# Designing a minibinder for an ATPase BadF/BadG/BcrA/BcrD type domain-containing protein

Target sequence: MYFAGVDIGSLATKSCIIDASNKLVTYAIKKTKADMAEVGKEALKECLRSAGLTFSDISYTVATGYGGNVALQAFADEKITEITCHSRGARFFFPKCRTIIDVGGQDSKVIKLNDAGRILKFAMNDKCAAGTGRFLEVMAGVLGVKF

Starting binder sequence: NEKLKEKIRKQLRSILVNAVENSPEGPYVYMSVEDENGETHSGAFAKESKDEKSKKLLEKIIDLKVKRYMRQLENV

All structures and binding changes here are computed from predicted interfaces, not measured.

## The helices and first strand

Design 1 combines I8L, N18L and K65D. Binder Ile8 grazes target Thr132 and Leu136, Asn18 meets target Val145, and Lys65 touches target Val103 and hydrogen-bonds to Ser108. Is the target predicted to be held more firmly than by the starting binder, our first incumbent?

Prediction: No, less firmly. Leu8 rests against target Thr132 and Leu18 against Val145. Asp65 keeps Val103 but loses the Ser108 bond, one possible cost among these substitutions.

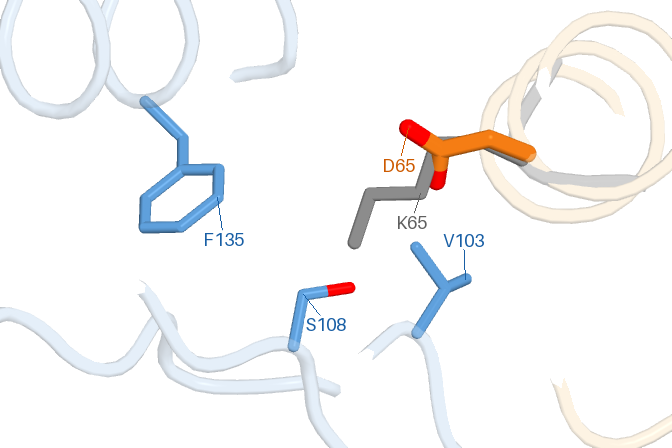
K65D beside target Val103, Ser108 and Phe135, with the old side chain gray, the new one orange and target residues blue. The close-ups each come from a single predicted structure, whose polar contacts are dashed; the text counts only contacts that most of the models share.

Design 2 makes S32V in strand 1. Binder Ser32 pairs its backbone with target Ile101 and Val103 and hydrogen-bonds to Asp102. Does this bring stronger predicted binding?

Prediction: No, binding weakens greatly, and no reliable complex emerges. Valine lacks a hydroxyl and adds branching, so it may both strand the target's Asp102 without a partner and crowd the paired strands.

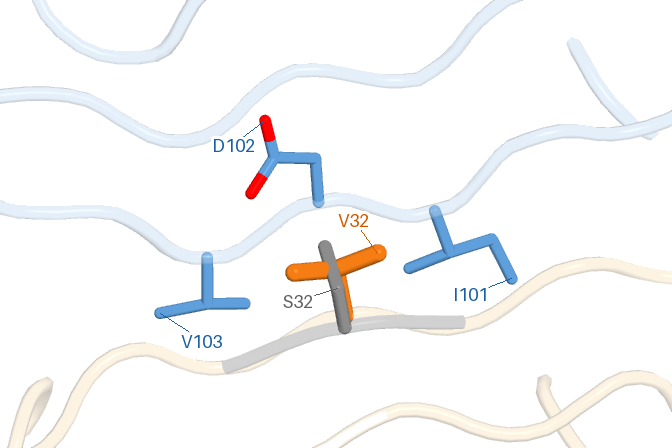
S32V with target Ile101, Asp102 and Val103.

Design 3 combines P27E, Y30L and E34V. Binder Pro27 skims target Phe94, Lys96 and Cys97, while Tyr30 lies against target Ala90, Phe94 and Ile100. Binder Glu34 touches target Leu11, Val103, Gly104 and Gly105 and forms a salt bridge with Lys14. Which way, if any, does predicted binding move?

Prediction: Upward, making this the incumbent. Glu27 reaches target Arg98, though it nears the like-charged Asp115. Leu30 preserves tyrosine's contacts, and Val34 has no lasting partner. The salt bridge appears dispensable, but no single substitution can take the credit.

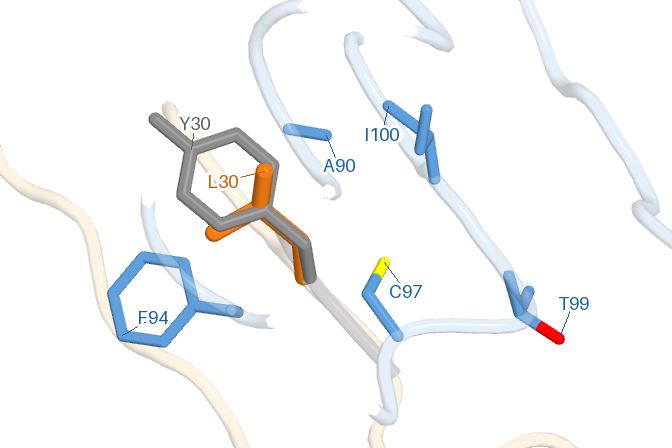
Y30L among target Ala90, Phe94, Cys97, Thr99 and Ile100.

Design 4 combines A19M, Y69I and V76Y. Binder Ala19 brushes target Ile101, Leu143 and Val145. Binder Tyr69 contacts target Leu136 and bonds to the Thr132 backbone, and Val76 meets target Gly131. What is the verdict on predicted binding?

Prediction: Very unfavourable; binding drops sharply, with no trustworthy arrangement of the chains. Methionine might overfill the space around binder position 19, but the cause is unresolved.

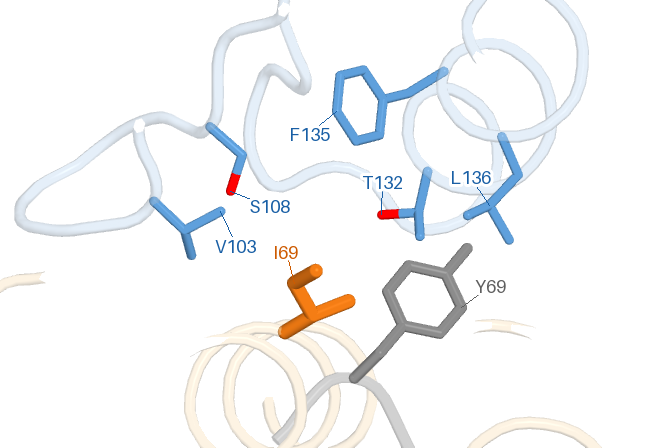
Y69I near target Val103, Ser108, Thr132, Phe135 and Leu136.

Design 5 combines Y28W, L30S and Y69I. Binder Tyr28 touches target Lys96 and pairs its backbone with Lys96, Arg98 and Thr99. Leu30 covers target Ala90, Phe94 and Ile100, and Tyr69 meets target Thr132 and Leu136. How is this variant expected to fare against the incumbent?

Prediction: It fares worse. Trp28 adds target Cys97, but Ser30 gives up Ala90 and Phe94, and Ile69 gives up Leu136 and the Thr132 bond. The strands stay paired, so reduced hydrophobic coverage is a plausible cause.

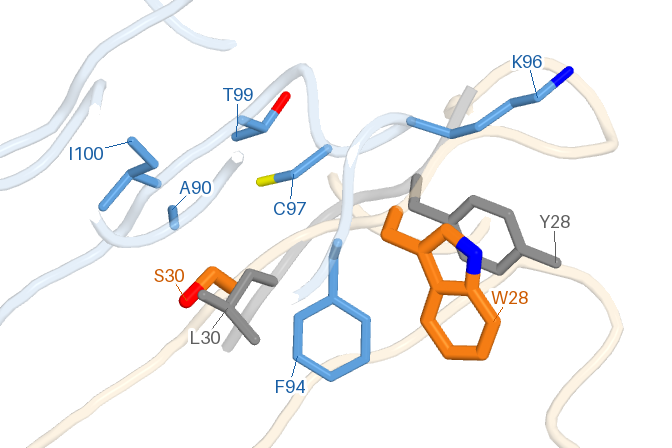
L30S and Y28W with target Ala90, Phe94, Lys96, Cys97 and Ile100.

## Helix 1 and the binder's sheet

Design 6 makes I15V. From helix 1, binder Ile15 contacts target Leu136, Met139, Ala140, Val145 and Phe147. Does valine give a firmer modelled hold?

Prediction: No, a looser one. Val15 no longer reaches target Leu136, and binder Tyr69 loses that partner too. Isoleucine's extra carbon probably helps fill this hydrophobic patch.

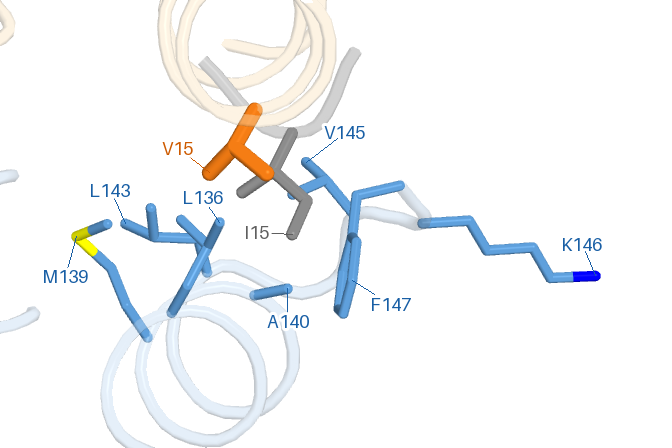
I15V facing target Leu136, Met139, Ala140, Val145 and Phe147.

Design 7 combines E27M, Y28K and L30Y. Binder Glu27 touches target Arg98, Tyr28 pairs with target Lys96, Arg98 and Thr99, and Leu30 meets target Ala90, Phe94 and Ile100. Does stronger computed binding result?

Prediction: No; it roughly matches the incumbent. Met27 lies against target Lys96 and Arg98 and removes the like-charge pairing with Asp115. Lys28 loses the Thr99 bond and Tyr30 misses Ala90, so gains and losses may cancel.

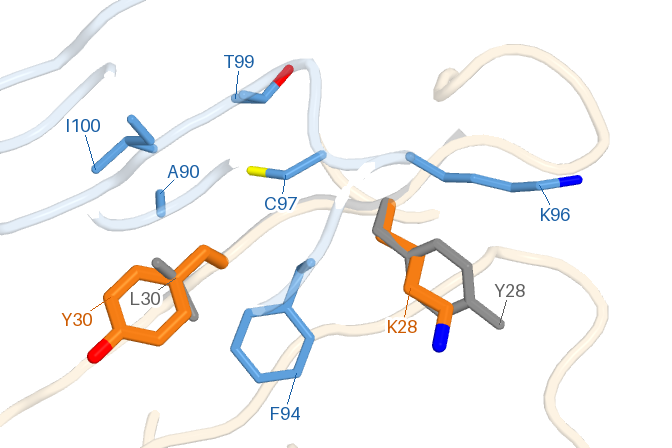
L30Y and Y28K beside target Ala90, Phe94, Lys96, Thr99 and Ile100.

Design 8 combines L12T and A44G. Binder Leu12 rests against target Leu136, and Ala44, in strand 2, against target Phe94. In what direction, if any, does modelled binding shift?

Prediction: Downward. Thr12 still meets target Leu136, but Gly44 hardly reaches Phe94, and the binder's helix 2 loses some contacts. Both substitutions remove nonpolar surface and could destabilise the binder's fold, so either may be responsible.

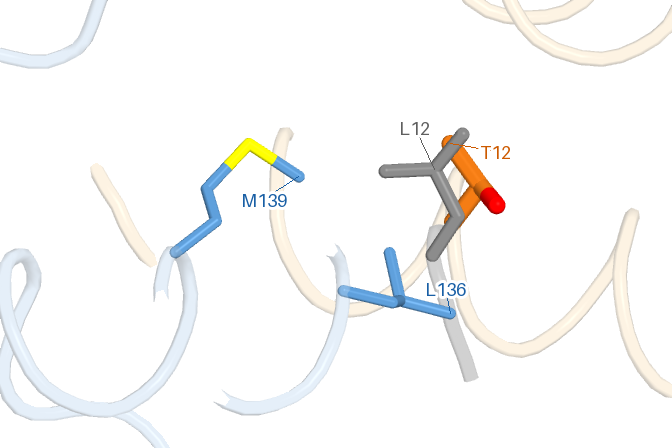
L12T with target Leu136 and Met139.

Design 9 combines I15V and N22V. Binder Ile15 spans the target patch from Leu136 to Phe147, while Asn22 grazes target Gly144 and Val145. What verdict does the pair earn for expected binding?

Prediction: Unfavourable; binding goes down. Val22 settles against target Val145, but Val15 retains only Val145 and Phe147. As in design 6, shortening binder position 15 seems costly, and the added edge contact does not compensate.

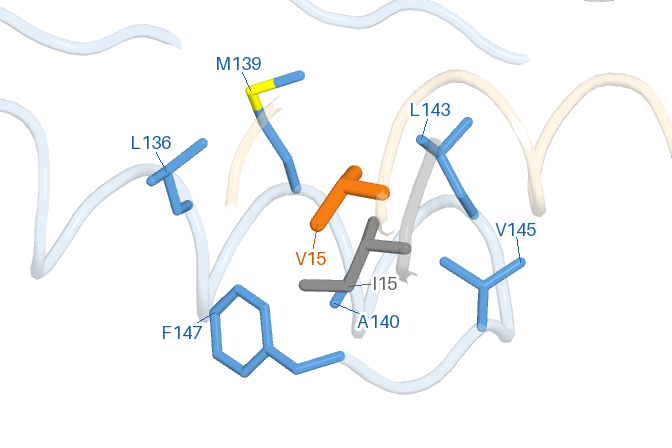
I15V near target Leu136, Met139, Ala140, Val145 and Phe147.

Design 10 makes Y28V. Binder Tyr28 leans on target Lys96 and forms backbone bonds with Lys96, Arg98 and Thr99. How does its predicted binding compare with the incumbent's?

Prediction: It fares better and becomes the incumbent. Val28 keeps those contacts and adds target Cys97, while binder Ser32 regains its bond to Val103. Tryptophan also reached Cys97 in design 5, so valine's preference for strands may matter more than that contact.

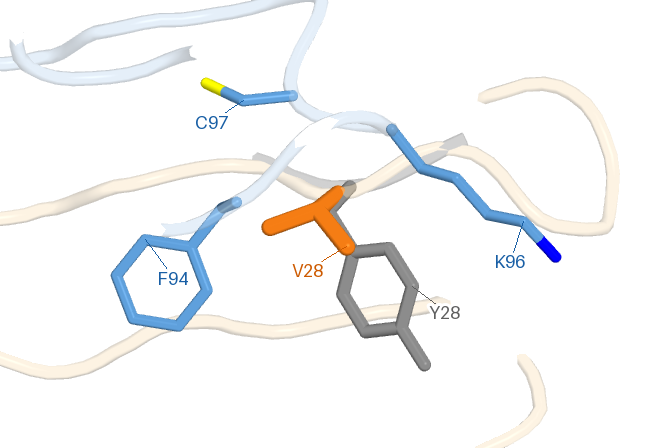
Y28V beside target Phe94, Lys96 and Cys97.

## The loops and helix faces

Design 11 makes N37D in a loop, where binder Asn37 has no persistent target partner. Is the target predicted to be bound more firmly?

Prediction: No, about as firmly. Asp37 also stays clear of the target, so its charge presumably has little to act on. The substitution is not kept.

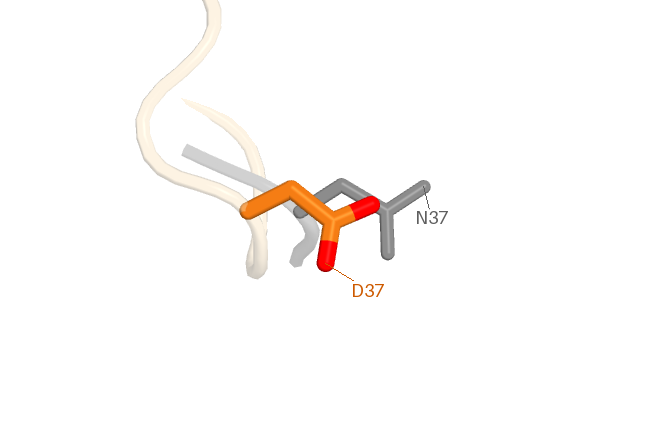
N37D, with the old binder overlaid on the new pose and no target residue close enough to draw.

Design 12 makes N18K in helix 1, where binder Asn18 touches target Val145. Does this strengthen computed binding?

Prediction: No; binding stays level with the incumbent. Lys18 retains target Val145 and bonds to the Lys146 backbone. A hydrogen bond at an edge probably gains little because water can serve equally well.

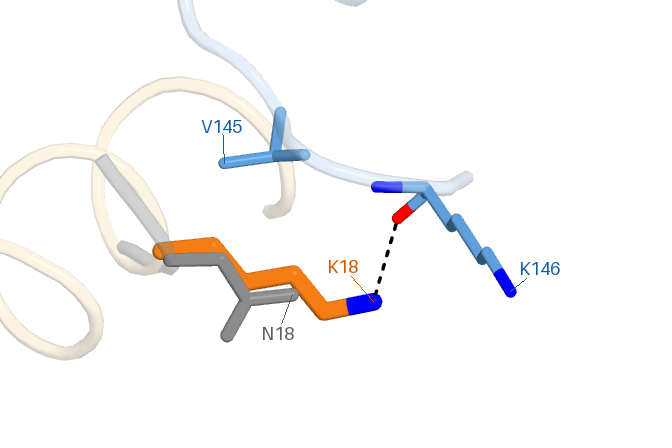
N18K with target Val145 and Lys146.

Design 13 combines N37D, F45I and K65M. Binder Asn37 and Phe45 lack lasting target contacts, while Lys65 lies against target Ile101 and Val103 and bonds to the Ile101 backbone. Where does predicted binding go?

Prediction: It stays about put, and the incumbent remains. Met65 keeps only target Val103, Asp37 brushes Lys31, and Ile45 makes no regular contact. A flat total can conceal opposing effects.

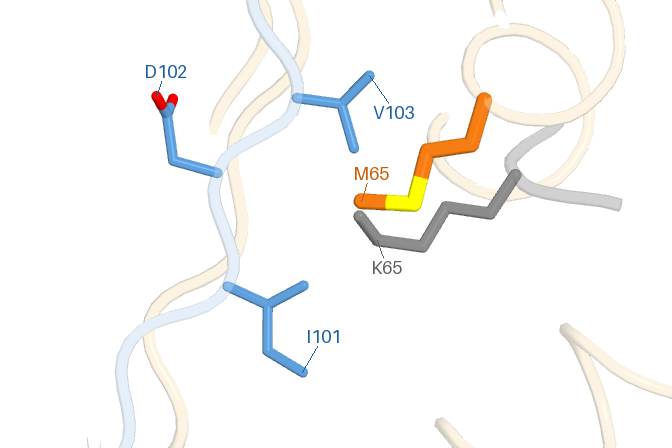
K65M near target Ile101, Asp102 and Val103.

Design 14 combines P24G, in a loop, with G43I, in strand 2. Neither original binder residue consistently touches the target. What is the verdict on modelled binding?

Prediction: Strongly unfavourable; binding falls, and the binder cannot be placed reliably. Target contacts do not explain this. Glycine may loosen the loop, or isoleucine may crowd the binder's fold.

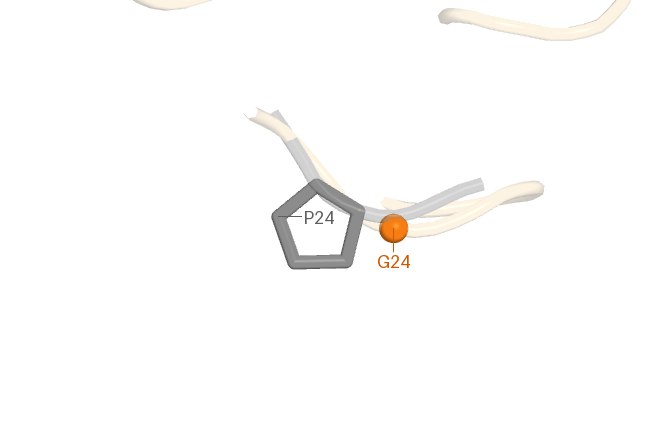
P24G, with no target residue near enough to show.

Design 15 combines L12M, L16Y and Y69F. Binder Leu12 touches target Leu136 and Met139, Leu16 touches target Ile101, and Tyr69 touches target Leu136. How is this variant predicted to fare?

Prediction: About equally, so it is not kept. Met12 loses target Met139 while Tyr16 picks it up, and Phe69 meets Thr132 and Leu136. Hydrophobic coverage seems redistributed rather than improved.

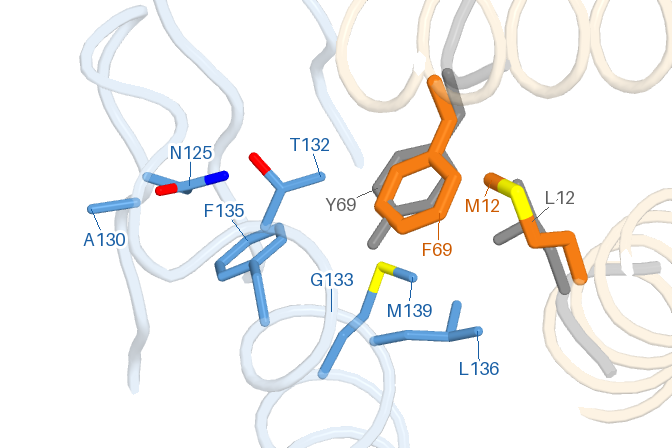
Y69F and L12M with target Thr132, Phe135, Leu136 and Met139.

## Helix 2, strand 2 and the tail

Design 16 makes K65M alone. Binder Lys65 contacts target Ile101 and Val103 and bonds to the Ile101 backbone. Is the expected hold firmer than the incumbent's?

Prediction: Yes, firmer, and this becomes the incumbent. Met65 loses the bond but touches both target residues, while binder Val28, Val33 and Arg68 gain target Phe94, Val103 and Gly105 respectively. A long, uncharged side chain likely suits this nonpolar surface. Since N37D alone is neutral, F45I may have masked the benefit in design 13.

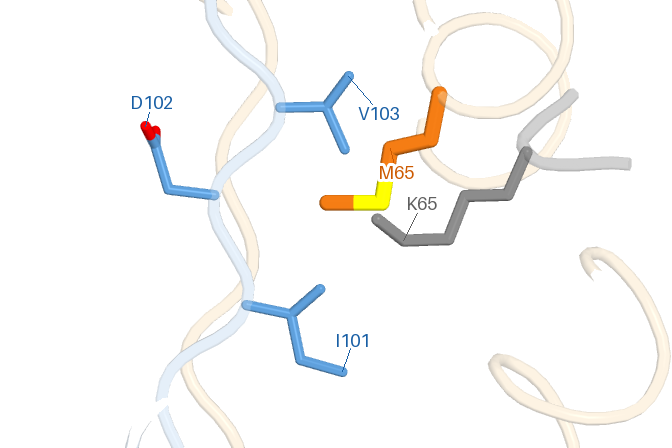
K65M alongside target Ile101, Asp102 and Val103.

Design 17 combines N37D and T40I. Binder Asn37 skims target Lys31, and Thr40, in strand 2, skims target Ala12 and Lys14. Does stronger predicted binding follow?

Prediction: Yes, and both substitutions enter the incumbent. Ile40 nestles against target Ala12 and Ile29, while Asp37 only brushes Lys31. With N37D neutral on an earlier incumbent, the added hydrophobic contact is the likelier reason.

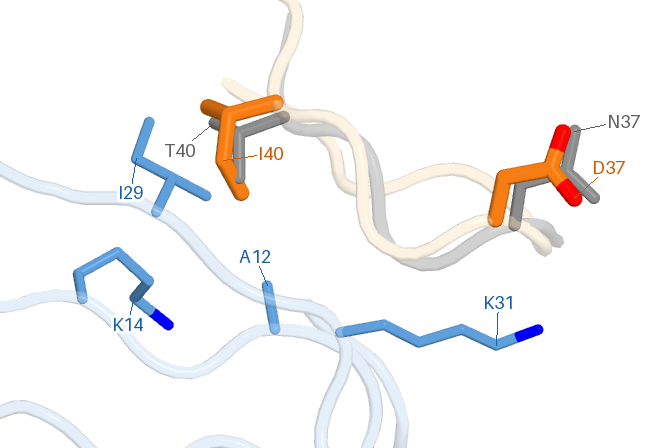
T40I and N37D with target Ala12, Lys14, Ile29 and Lys31.

Design 18 makes V76Y at the binder's C-terminus, where Val76 grazes target Lys127. Which way, if any, does computed binding move?

Prediction: Neither way to speak of, so valine stays. Tyr76 reaches target Asp126 and Lys127, but contacts from a presumably mobile chain end may be worth little. Its tolerance here points suspicion in design 4 toward the other substitutions.

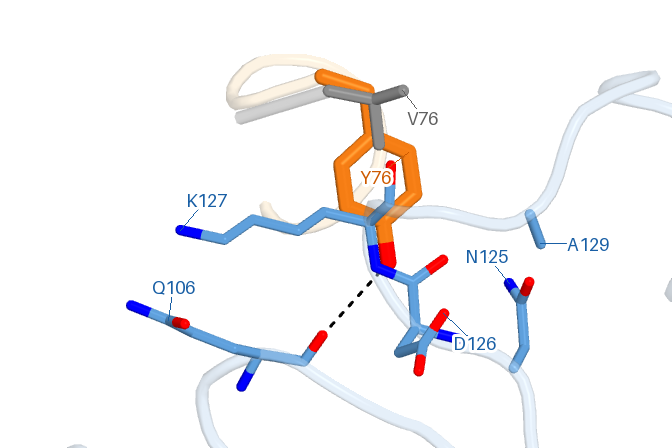
V76Y near target Gln106, Asn125, Asp126, Lys127 and Ala129.

## The whole interface

The best overall is design 17, carrying P27E, Y28V, Y30L, E34V, N37D, T40I and K65M. It is predicted to bind far better than the starting binder, with a confidently modelled interface.

Final binder sequence: NEKLKEKIRKQLRSILVNAVENSPEGEVVLMSVVDEDGEIHSGAFAKESKDEKSKKLLEKIIDLMVKRYMRQLENV

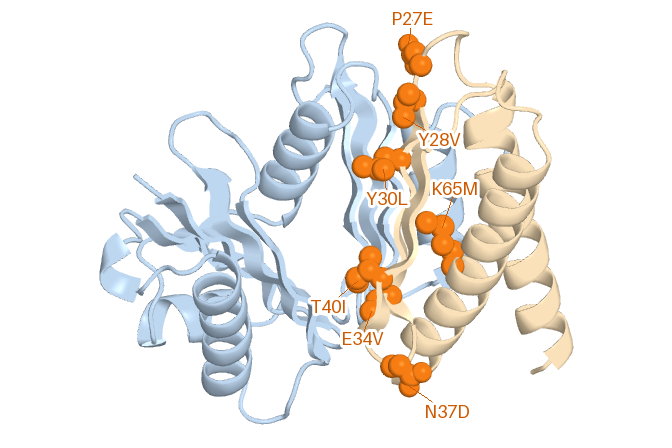
The final complex, with the target pale blue, the binder pale orange and side chains that differ from the start as orange spheres.

## What this target wants

The predictions favor a binder strand, positions 28 to 34, paired with the target's backbone from Lys96 to Val103. Along it they favor valine at 28, a sizeable hydrophobic residue at 30 facing target Ala90 and Phe94, and serine at 32 bonding to target Asp102.

Around that strand, they favor nonpolar coverage. Binder Leu12 and Ile15 cover the target's Leu136 and Met139, with Ile15 extending to Phe147. Binder Met65 suits target Ile101 and Val103, Ile40 appears to suit target Ala12 and Ile29, and an aromatic residue at 69 maintains contact with target Leu136.

They argue most directly against valine at binder positions 15 and 32. Evidence from combined substitutions also counsels against shrinking 12, 30, 44 or 69, placing aspartate at 65, enlarging 19, or disturbing Pro24 and Gly43. Extra peripheral contacts from binder positions 18 and 76 bring no clear predicted gain.